# Mutating an antibody Fv against a toxin

Target toxin: MGIRWTASAAKHGVDREDALNAILHQIYHVEQFDEPRVDPGTRPDLFIGPARDGLRILEVMAVITPPSDLLIFHVMEARQKILDIAERETEK

Starting Fv, with each chain numbered sequentially: VH: QVQLVQSGAEVKKPGASVKVSCKASGYNITSYDINWMRQAPGQGLEWMGWIIGRSGFAKYADKFQGRVTFTLDTSISTAYMELSRLRSDDTAVYYCARTSYRESGYSYWGQGTLVTVSS VL: DVVMTQSPLSLPVTLGQPASISCRSSQSLVDSDGDTDVHWYLQKPGQSPQLLIYKVSNRASGVPDRFSGSGSGTDFTLKISRVEAEDVGVYYCMQRTLYPLTFGQGTKLEIK

Predicted starting complex, target first:
């Protein structure tokens, strides 16, 4: 599994290890969550899961390239609007 | 059809704990967050935090961190809020609510539970 | 913490007349995507709060079209075009953009 990070993934000051913890211990995973942002024609996935401290829930957005490479471009504490979306998409 | 029904009023002494229940019906409790709010007599609303139905992960407002615990019992579709080391200024009506209302425009609140803390 | 300041705190209104409630936040509530997550609730006497407006300007299900919301950034307004007896209660603005979630102090609407 190759993991790459854009500069924008650091914008909100979340350690990379916390983002990886959120993916590993995901509460929600929404496939093809949004319009393509990084690679033309590739829609990103959303992961929602805990930071290592167990006090924050993070939203992590990444493009997944087969077989299992990740390009992480967005990480921050999960916003209420994003939690709302994850709940709805998972209920489907 | 969605309904949140809370446990009855409680009278407590300072230093005690209280556990308020919130029974959900008409939907799967694991599909939505449950938020907890309180309202002191004659005062406005205050957010205490939420619990994710899918995982049981809870976020607390800093003011309550260390004194409040949110839990779920999904087998009986019930959320709980426990507040410890009660003080007289914890006297309030406590509400549970499902406030996720993307596109649907719905928000569901329990009827409220009065907790009175008196010395 | 984001402070939500409502004005007025007490609003006596004659039946059939318009009403307007202001809510100002202590900082911008526009998130990094340009979205604003501000809502309005009504708490009728003896009842739990009920949602009126979500995301600034969207009416909740079952809410009459005499209710409208507007605003951006730090300034938000709830309007009632013609007040009816059933509109009596306390109105709260609330923001979900930043943690902790915070409410305005409330505006009590009553018929004079």
């Amino acid at each position: 599994m190759g993991i790459r990070w854009t500069a924008s993934a650091a914008k909100h000051g979340v350690d990379r290890e916390d983002a990886l913890n959120a993916i590993l211990h995901q509460i929600y995973h929404v496939e093809q969550f949004d319009e393509p942002r990084v690679d033309p024609g590739t829609r990103p996935d959303l992961f929602i899961g805990p930071a290592r401290d167990g006090l924050r829930i993070l939203e992590v957005m990444a493009v997944i390239t087969p077989p299992s490479d990740l390009l992480i471009f967005h990480v921050m504490e999960a916003r209420q609007k994003i939690l709302d979306i994850a709940e709805r998409e998972t209920e489907k | 059809q969605v309904q949140l029904v809370q446990s009855g009023a409680e009278v407590k002494k300072p230093g005690a704990s209280v556990k308020v229940s919130c029974k959900a019906s008409g939907y799967n409790i694991t599909s939505y967050d449950i938020n907890w709010m309180r309202q002191a007599p004659g005062q406005g609303l205050e957010w205490m935090g939420w619990i994710i139905g899918r995982s049981g992960f809870a976020k607390y407002a800093d003011k309550f961190q260390g004194r409040v615990t949110f839990t779920l019992d999904t087998s009986i579709s019930t959320a709980y809020m426990e507040l410890s080391r009660l003080r007289s200024d914890d006297t309030a009506v406590y509400y549970c609510a499902r406030t996720s209302y993307r596109e649907s425009g719905y928000s569901y609140w329990g009827q409220g539970t009065l907790v009175t803390v008196s010395s | 913490d984001v402070v939500m300041t409502q004005s007025p705190l007490s609003l006596p209104v004659t039946l059939g007349q318009p009403a307007s409630i202001s809510c100002r936040s202590s900082q911008s509530l526009v998130d990094s995507d340009g979205d604003t997550d501000v809502h309005w609730y009504l708490q009728k006497p003896g009842q739990s709060p009920q949602l009126l407006i979500y995301k600034v300007s969207n009416r909740a299900s079952g809410v009459p079209d005499r209710f409208s919301g507007s605003g951006s950034g730090t300034d938000f307004t709830l309007k009632i075009s013609r007040v009816e007896a059933e509109d009596v209660g306390v109105y709260y603005c609330m923001q979900r953009t930043l943690y902790p979630l915070t409410f305005g102090q409330g505006t009590k609407l009553e018929i004079k």

The structures and outcomes described here all come from computation, not from laboratory measurements.

## Heavy-chain R54K

Heavy-chain R54K left predicted binding about the same and was not kept. Like arginine, lysine in this CDR-H2 position lay against target I27 and Y28 and hydrogen-bonded to the I27 backbone. Either long, positive side chain seemed able to do the job.

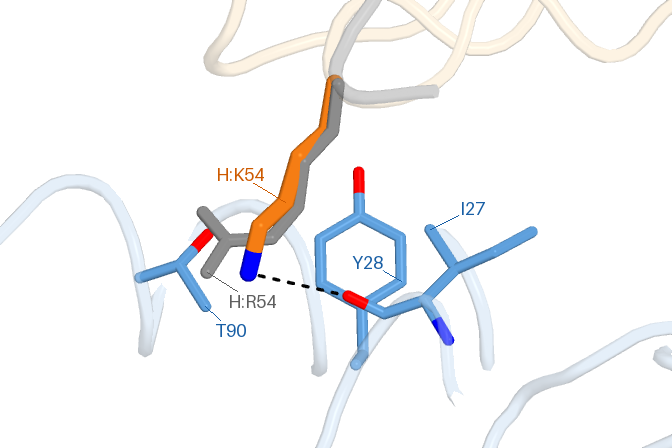
Heavy-chain R54K, with the old side chain in gray, the new one in orange and target I27, Y28 and T90 in blue. Dashes in these pictures mark polar contacts in a single prediction; the description keeps to bonds found in a majority of the models.

## Heavy-chain Y32W and I52L, light-chain D37Y

Combining heavy-chain Y32W and I52L with light-chain D37Y made the modelled interaction much weaker. In the parent sequence, heavy-chain Y32 hydrogen-bonded to target E91, heavy-chain I52 nestled against target I27, Y28 and I57, and light-chain D37 grazed target Q80 and K81. Larger rings or altered branching may have spoiled the fit, but the design could not be placed reliably on the toxin, leaving the cause open.

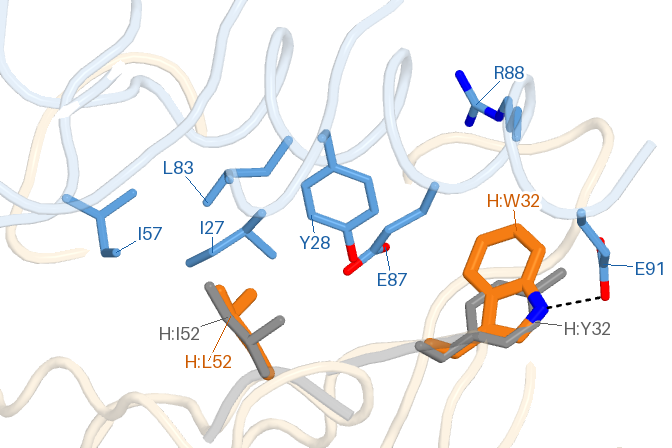
Heavy-chain I52L and Y32W, with target residues including I27, Y28, I57 and E91.

## Heavy-chain I52L, light-chain D33E and Y99I

Heavy-chain I52L with light-chain D33E and Y99I was predicted to impair binding severely. Light-chain D33 had formed salt bridges with target R79 and K81, while light-chain Y99 hydrogen-bonded to target Q80 and the A78 backbone. An isoleucine side chain cannot make such bonds. No dependable structure emerged, and although I52L featured in another loss, it was never tested alone.

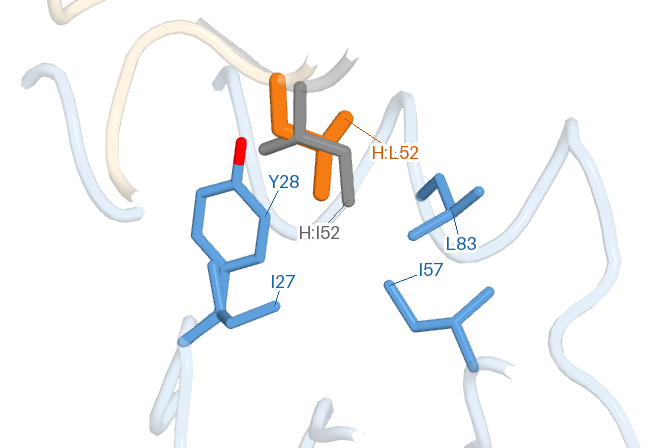
Heavy-chain I52L beside target I27, Y28, I57 and L83.

## Heavy-chain R102L, light-chain D31Y and R96L

The modelled interaction got far weaker with heavy-chain R102L plus light-chain D31Y and R96L. Heavy-chain R102 had only skimmed the toxin, but light-chain D31 had paired with target R79 and K81, and light-chain R96 with target D84. Removing those complementary charges was a plausible cause, though the new arrangement was too uncertain to inspect.

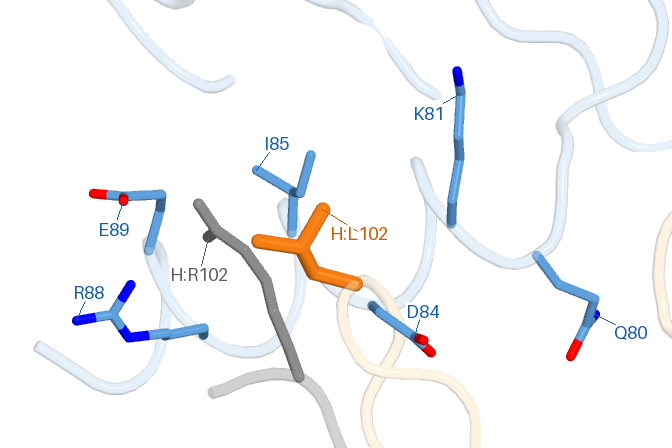
Heavy-chain R102L overlaid on the parent's pose, with target residues including D84 and R88.

## Heavy-chain T99I

Heavy-chain T99I was predicted to improve binding, and this design became the parent sequence. Threonine at this CDR-H3 position had made no consistent target contact, whereas the larger isoleucine reached target D84. Heavy-chain Y32 also settled against target E87, and heavy-chain Y101 gained a backbone hydrogen bond with target R88.

The closer fit apparently outweighed some costs: light-chain D35 lost its packing against target K81, and light-chain D37 came near the similarly charged target D84.

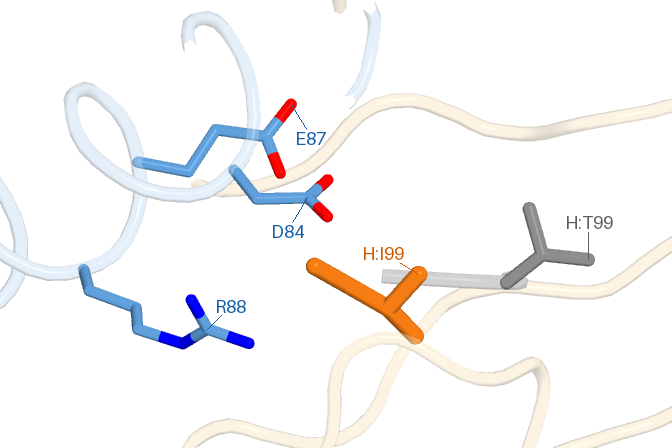
Heavy-chain T99I with target D84, E87 and R88.

## Heavy-chain N35H and K59E, light-chain R96K

With heavy-chain N35H and K59E and light-chain R96K, the modelled interaction weakened sharply. No trustworthy complex was obtained. Heavy-chain N35 had lacked a stable contact, but K59E reversed a charge that had paired with target E77, inviting repulsion. R96K kept its charge while giving up arginine's broad, flat tip beside target Q80 and D84. Their effects could not be separated.

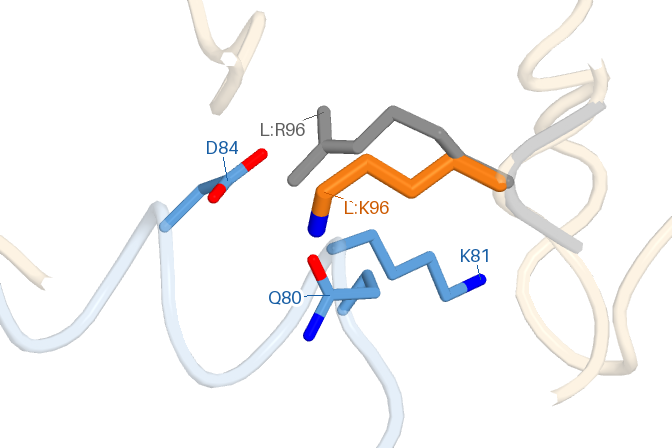
Light-chain R96K overlaid on the parent's pose, with target Q80, K81 and D84.

## Light-chain R96H

On its own, light-chain R96H was predicted to impair binding greatly. This CDR-L3 arginine had rested against target Q80 and formed a salt bridge with D84. Histidine is shorter and mostly neutral, so it probably lacked both the reach and the charge, although its own contacts could not be established.

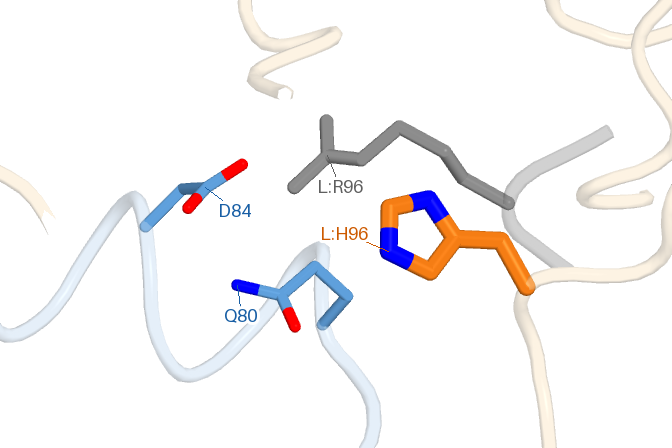
Light-chain R96H next to target Q80 and D84.

## Heavy-chain D33T

Heavy-chain D33T strengthened the modelled interaction and was carried forward. The CDR-H1 aspartate had made a backbone hydrogen bond with target E87 while holding a negative charge close to that acid. Threonine preserved the bond and added one from its side chain, so trading repulsion for a polar contact likely helped. Elsewhere, light-chain D33 gained a salt bridge with target R37, and light-chain D37 no longer sat close to target D84.

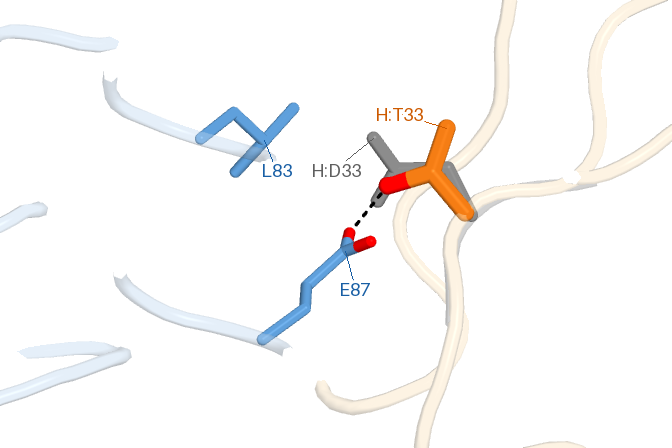
Heavy-chain D33T with target L83 and E87.

## Heavy-chain S31R and S55F, light-chain D31N

Heavy-chain S31R and S55F, together with light-chain D31N, produced a far weaker modelled interaction. Both serines gave way to bulky residues, the first at the fringe of the interface and the second against target I27. D31N removed a charge that had paired with target R79 and K81. Without a reliable structure, crowding and lost attraction both remained possible.

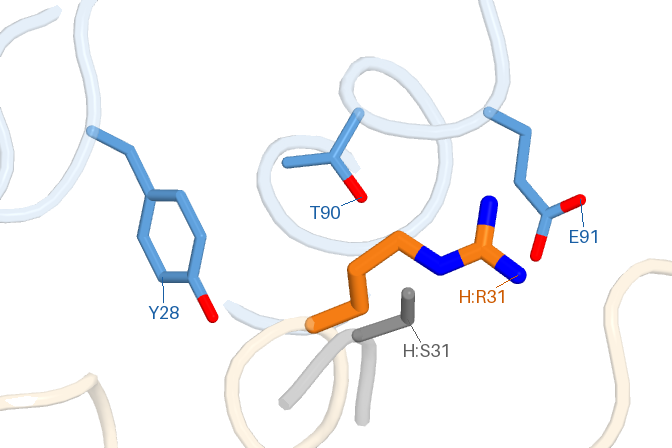
Heavy-chain S31R with target Y28, T90 and E91.

## Heavy-chain S55I and Y106H, light-chain R96Y

The design carrying heavy-chain S55I and Y106H and light-chain R96Y was predicted to impair binding. Heavy-chain I55 still touched target I27, but heavy-chain H106 lost tyrosine's hydrogen bond to target Q80, and CDR-H2 packing shifted. Light-chain Y96 hydrogen-bonded to target Q80 and D84 without replacing the salt bridge. Those bonds may explain why the loss was milder than in other designs that replaced this arginine.

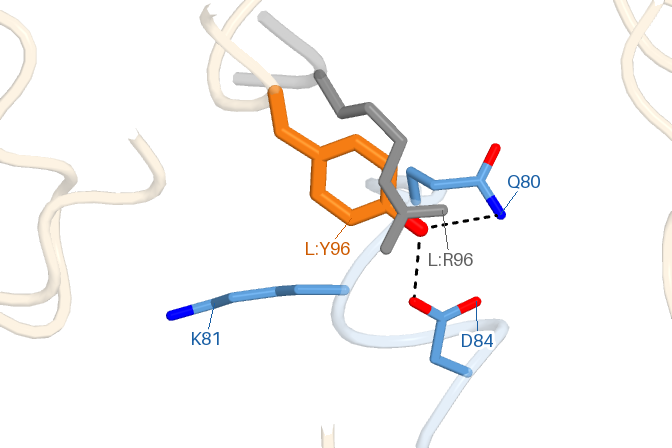
Light-chain R96Y beside target Q80, K81 and D84.

## Heavy-chain R54K, revisited

Repeated on the updated parent sequence, heavy-chain R54K again made little difference to predicted binding and was left out. Lysine once more reproduced arginine's contacts with target I27 and Y28.

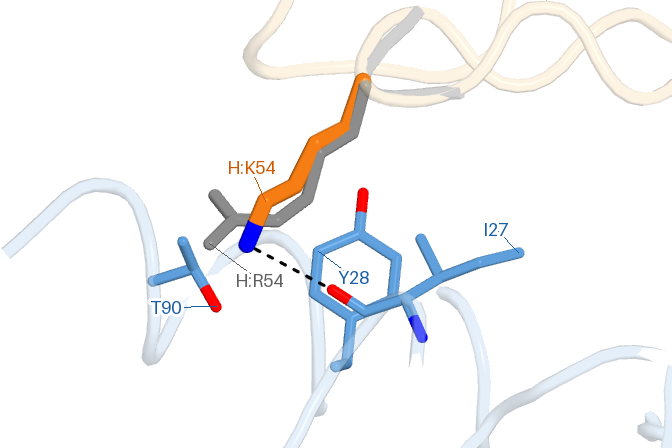
Heavy-chain R54K with target I27, Y28 and T90.

## Heavy-chain S104N

After heavy-chain S104N, the modelled interaction held steady, and the parent sequence stayed. Serine and asparagine each hydrogen-bonded to target R88, suggesting that either small polar group sufficed.

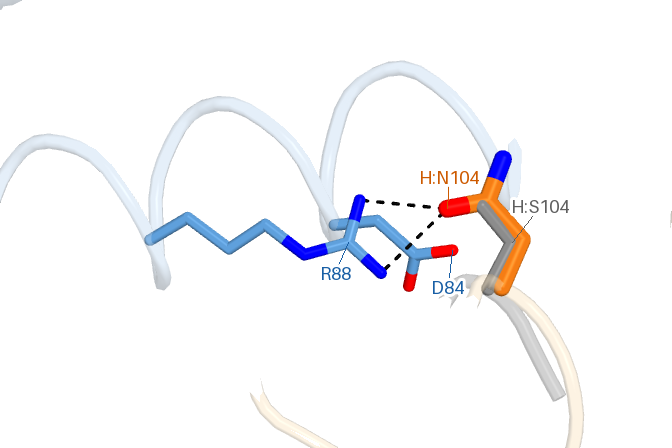
Heavy-chain S104N near target D84 and R88.

## Heavy-chain T30M

Heavy-chain T30M was predicted to leave binding essentially unchanged and was not adopted. Both residues merely brushed target Y28, so the longer hydrophobic side chain apparently found nothing more to cover.

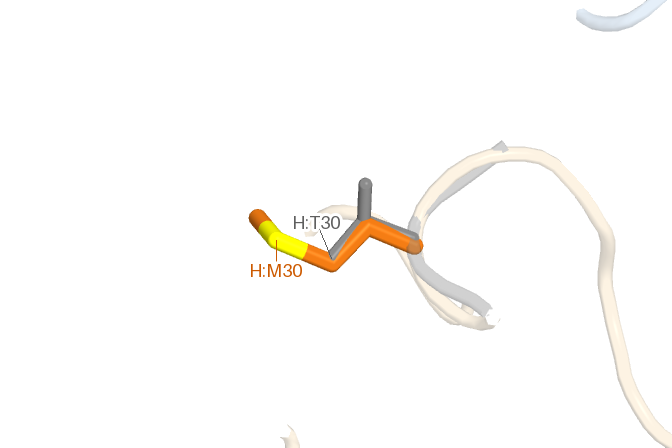
Heavy-chain T30M, with no target residue close enough to be drawn.

## Heavy-chain T33R and Y101R, light-chain S32D

With heavy-chain T33R and Y101R and light-chain S32D, the modelled interaction got stronger, and all three joined the parent sequence. Heavy-chain R33 kept the backbone bond to target E87, formed salt bridges with D84 and E87, lay along L83 and hydrogen-bonded to Q80. Heavy-chain R101 gave up tyrosine's packing against target R88, but retained the backbone bond there and paired with target E91.

Light-chain S32 had hardly reached target R79, whereas aspartate formed a salt bridge with target K11 and a hydrogen bond with H12. Each mutation placed a charge near its opposite, a likely reason for the gain, though none could be credited individually.

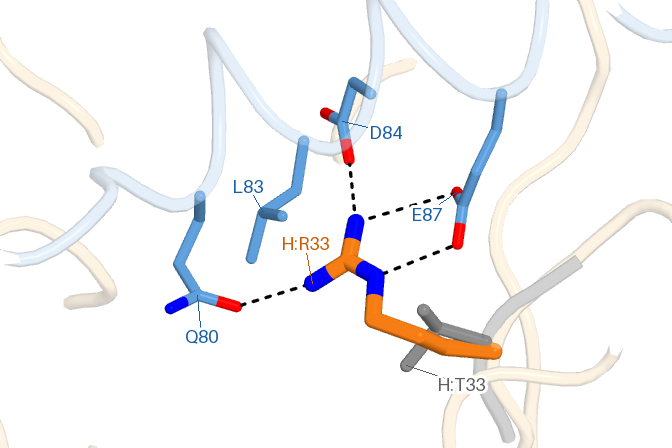
Heavy-chain T33R with target Q80, L83, D84 and E87.

## Heavy-chain Y32F, R33G and R102K

Heavy-chain Y32F, R33G and R102K together weakened the modelled interaction. Phenylalanine stayed against target E87 and E91 but lacked the hydroxyl to hydrogen-bond with E91. Glycine kept only the backbone bond to target E87, while lysine, like the arginine before it, scarcely met target R88. Losing the heavy-chain R33 side chain looked the likeliest cause, though it was not isolated.

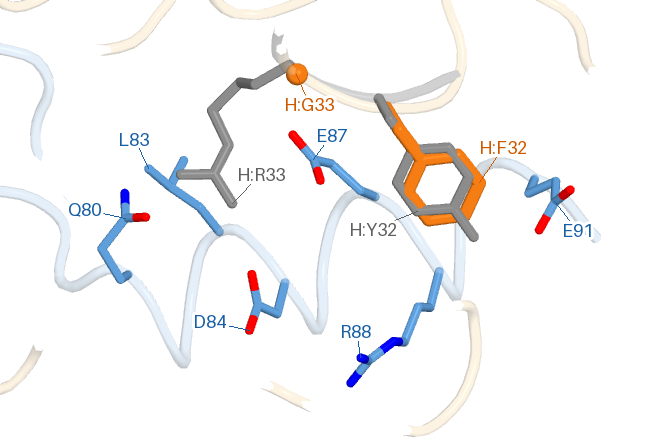
Heavy-chain R33G and Y32F, with target residues including Q80, D84, E87 and E91.

## Heavy-chain S104D

Heavy-chain S104D had no clear effect on predicted binding and was set aside. Serine now made only glancing contact with target D84 and R88. Aspartate gained a salt bridge with R88 but also approached the negative D84, so attraction and repulsion may have cancelled.

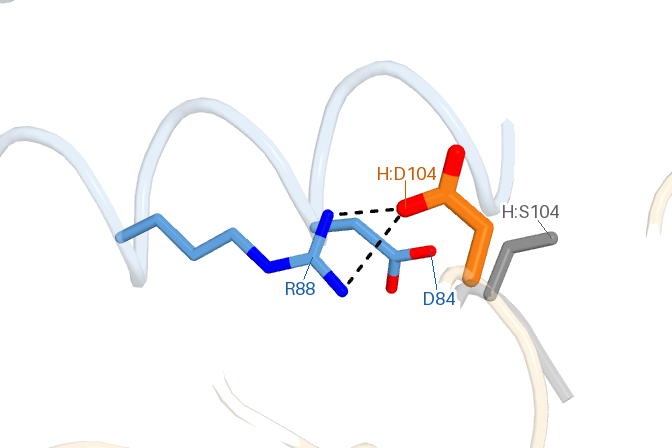
Heavy-chain S104D beside target D84 and R88.

## Heavy-chain Y32R, light-chain D35R and L101P

Heavy-chain Y32R with light-chain D35R and L101P left the modelled interaction about as strong as before, so the parent sequence stood. Heavy-chain R32 exchanged a hydrogen bond to target E91 for a salt bridge. Light-chain R35 put a positive charge beside target K81, where aspartate had attracted it, and light-chain P101 lost most contact with target Q80. Meanwhile, light-chain D32 picked up salt bridges with target R79 and K81. Gains and losses plausibly offset each other.

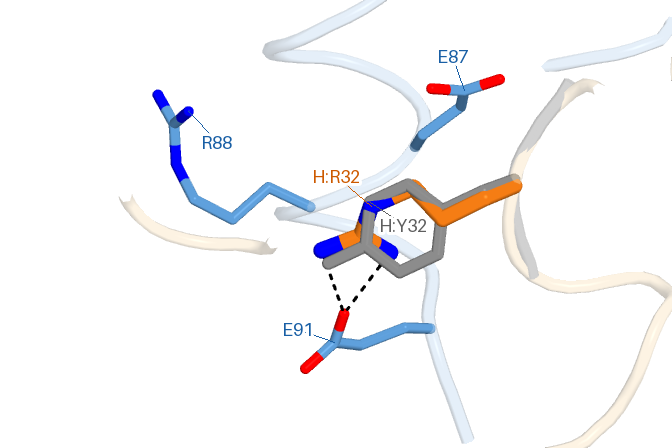
Heavy-chain Y32R with target E87, R88 and E91.

## The final design

The best design carried heavy-chain D33R (by way of threonine), T99I and Y101R, plus light-chain S32D. Its modelled interaction was far stronger than that of the starting Fv.

Final sequence: VH: QVQLVQSGAEVKKPGASVKVSCKASGYNITSYRINWMRQAPGQGLEWMGWIIGRSGFAKYADKFQGRVTFTLDTSISTAYMELSRLRSDDTAVYYCARISRRESGYSYWGQGTLVTVSS VL: DVVMTQSPLSLPVTLGQPASISCRSSQSLVDDDGDTDVHWYLQKPGQSPQLLIYKVSNRASGVPDRFSGSGSGTDFTLKISRVEAEDVGVYYCMQRTLYPLTFGQGTKLEIK

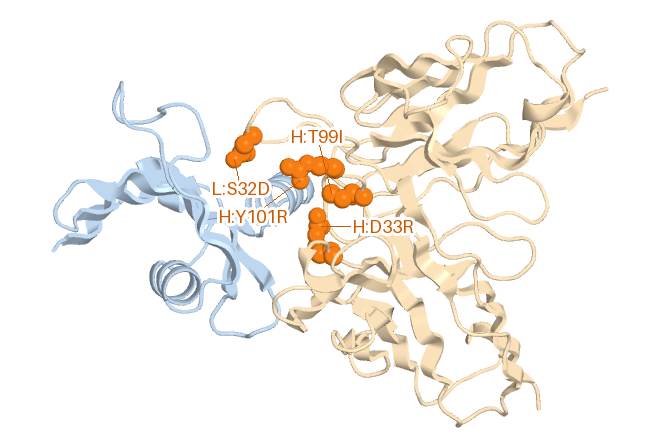
The final complex, with the target in pale blue, the binder in pale orange and side chains that differ from the start as orange spheres.

## What this toxin wants from a binder

The predictions favored matching charges patch by patch. Target D84, E87 and E91 were met by arginines at heavy-chain 33 and 101 and light-chain 96, and target E77 by heavy-chain K59. Target K11, R37, R79 and K81 were met by aspartates at light-chain 31, 32, 33 and 35.

The favored design also fitted closely. Hydrophobic heavy-chain W50, I52 and F57 covered the surface around target I27 and I57, and isoleucine at heavy-chain 99 reached target D84. Tyrosines at heavy-chain 32 and light-chain 99 combined packing with hydrogen bonds to target E91 and Q80, respectively. Heavy-chain 30, 54 and 104 tolerated the substitutions tried, without predicted benefit.

The clearest thing to avoid was replacing light-chain R96, since every design that did so was predicted to bind more weakly. The predictions also argued against aspartate at heavy-chain 33. More tentatively, because these mutations came only in combinations, they disfavored glycine there, leucine at heavy-chain 52, bulk at heavy-chain 55, a reversed charge at heavy-chain 59 and loss of the acid at light-chain 31.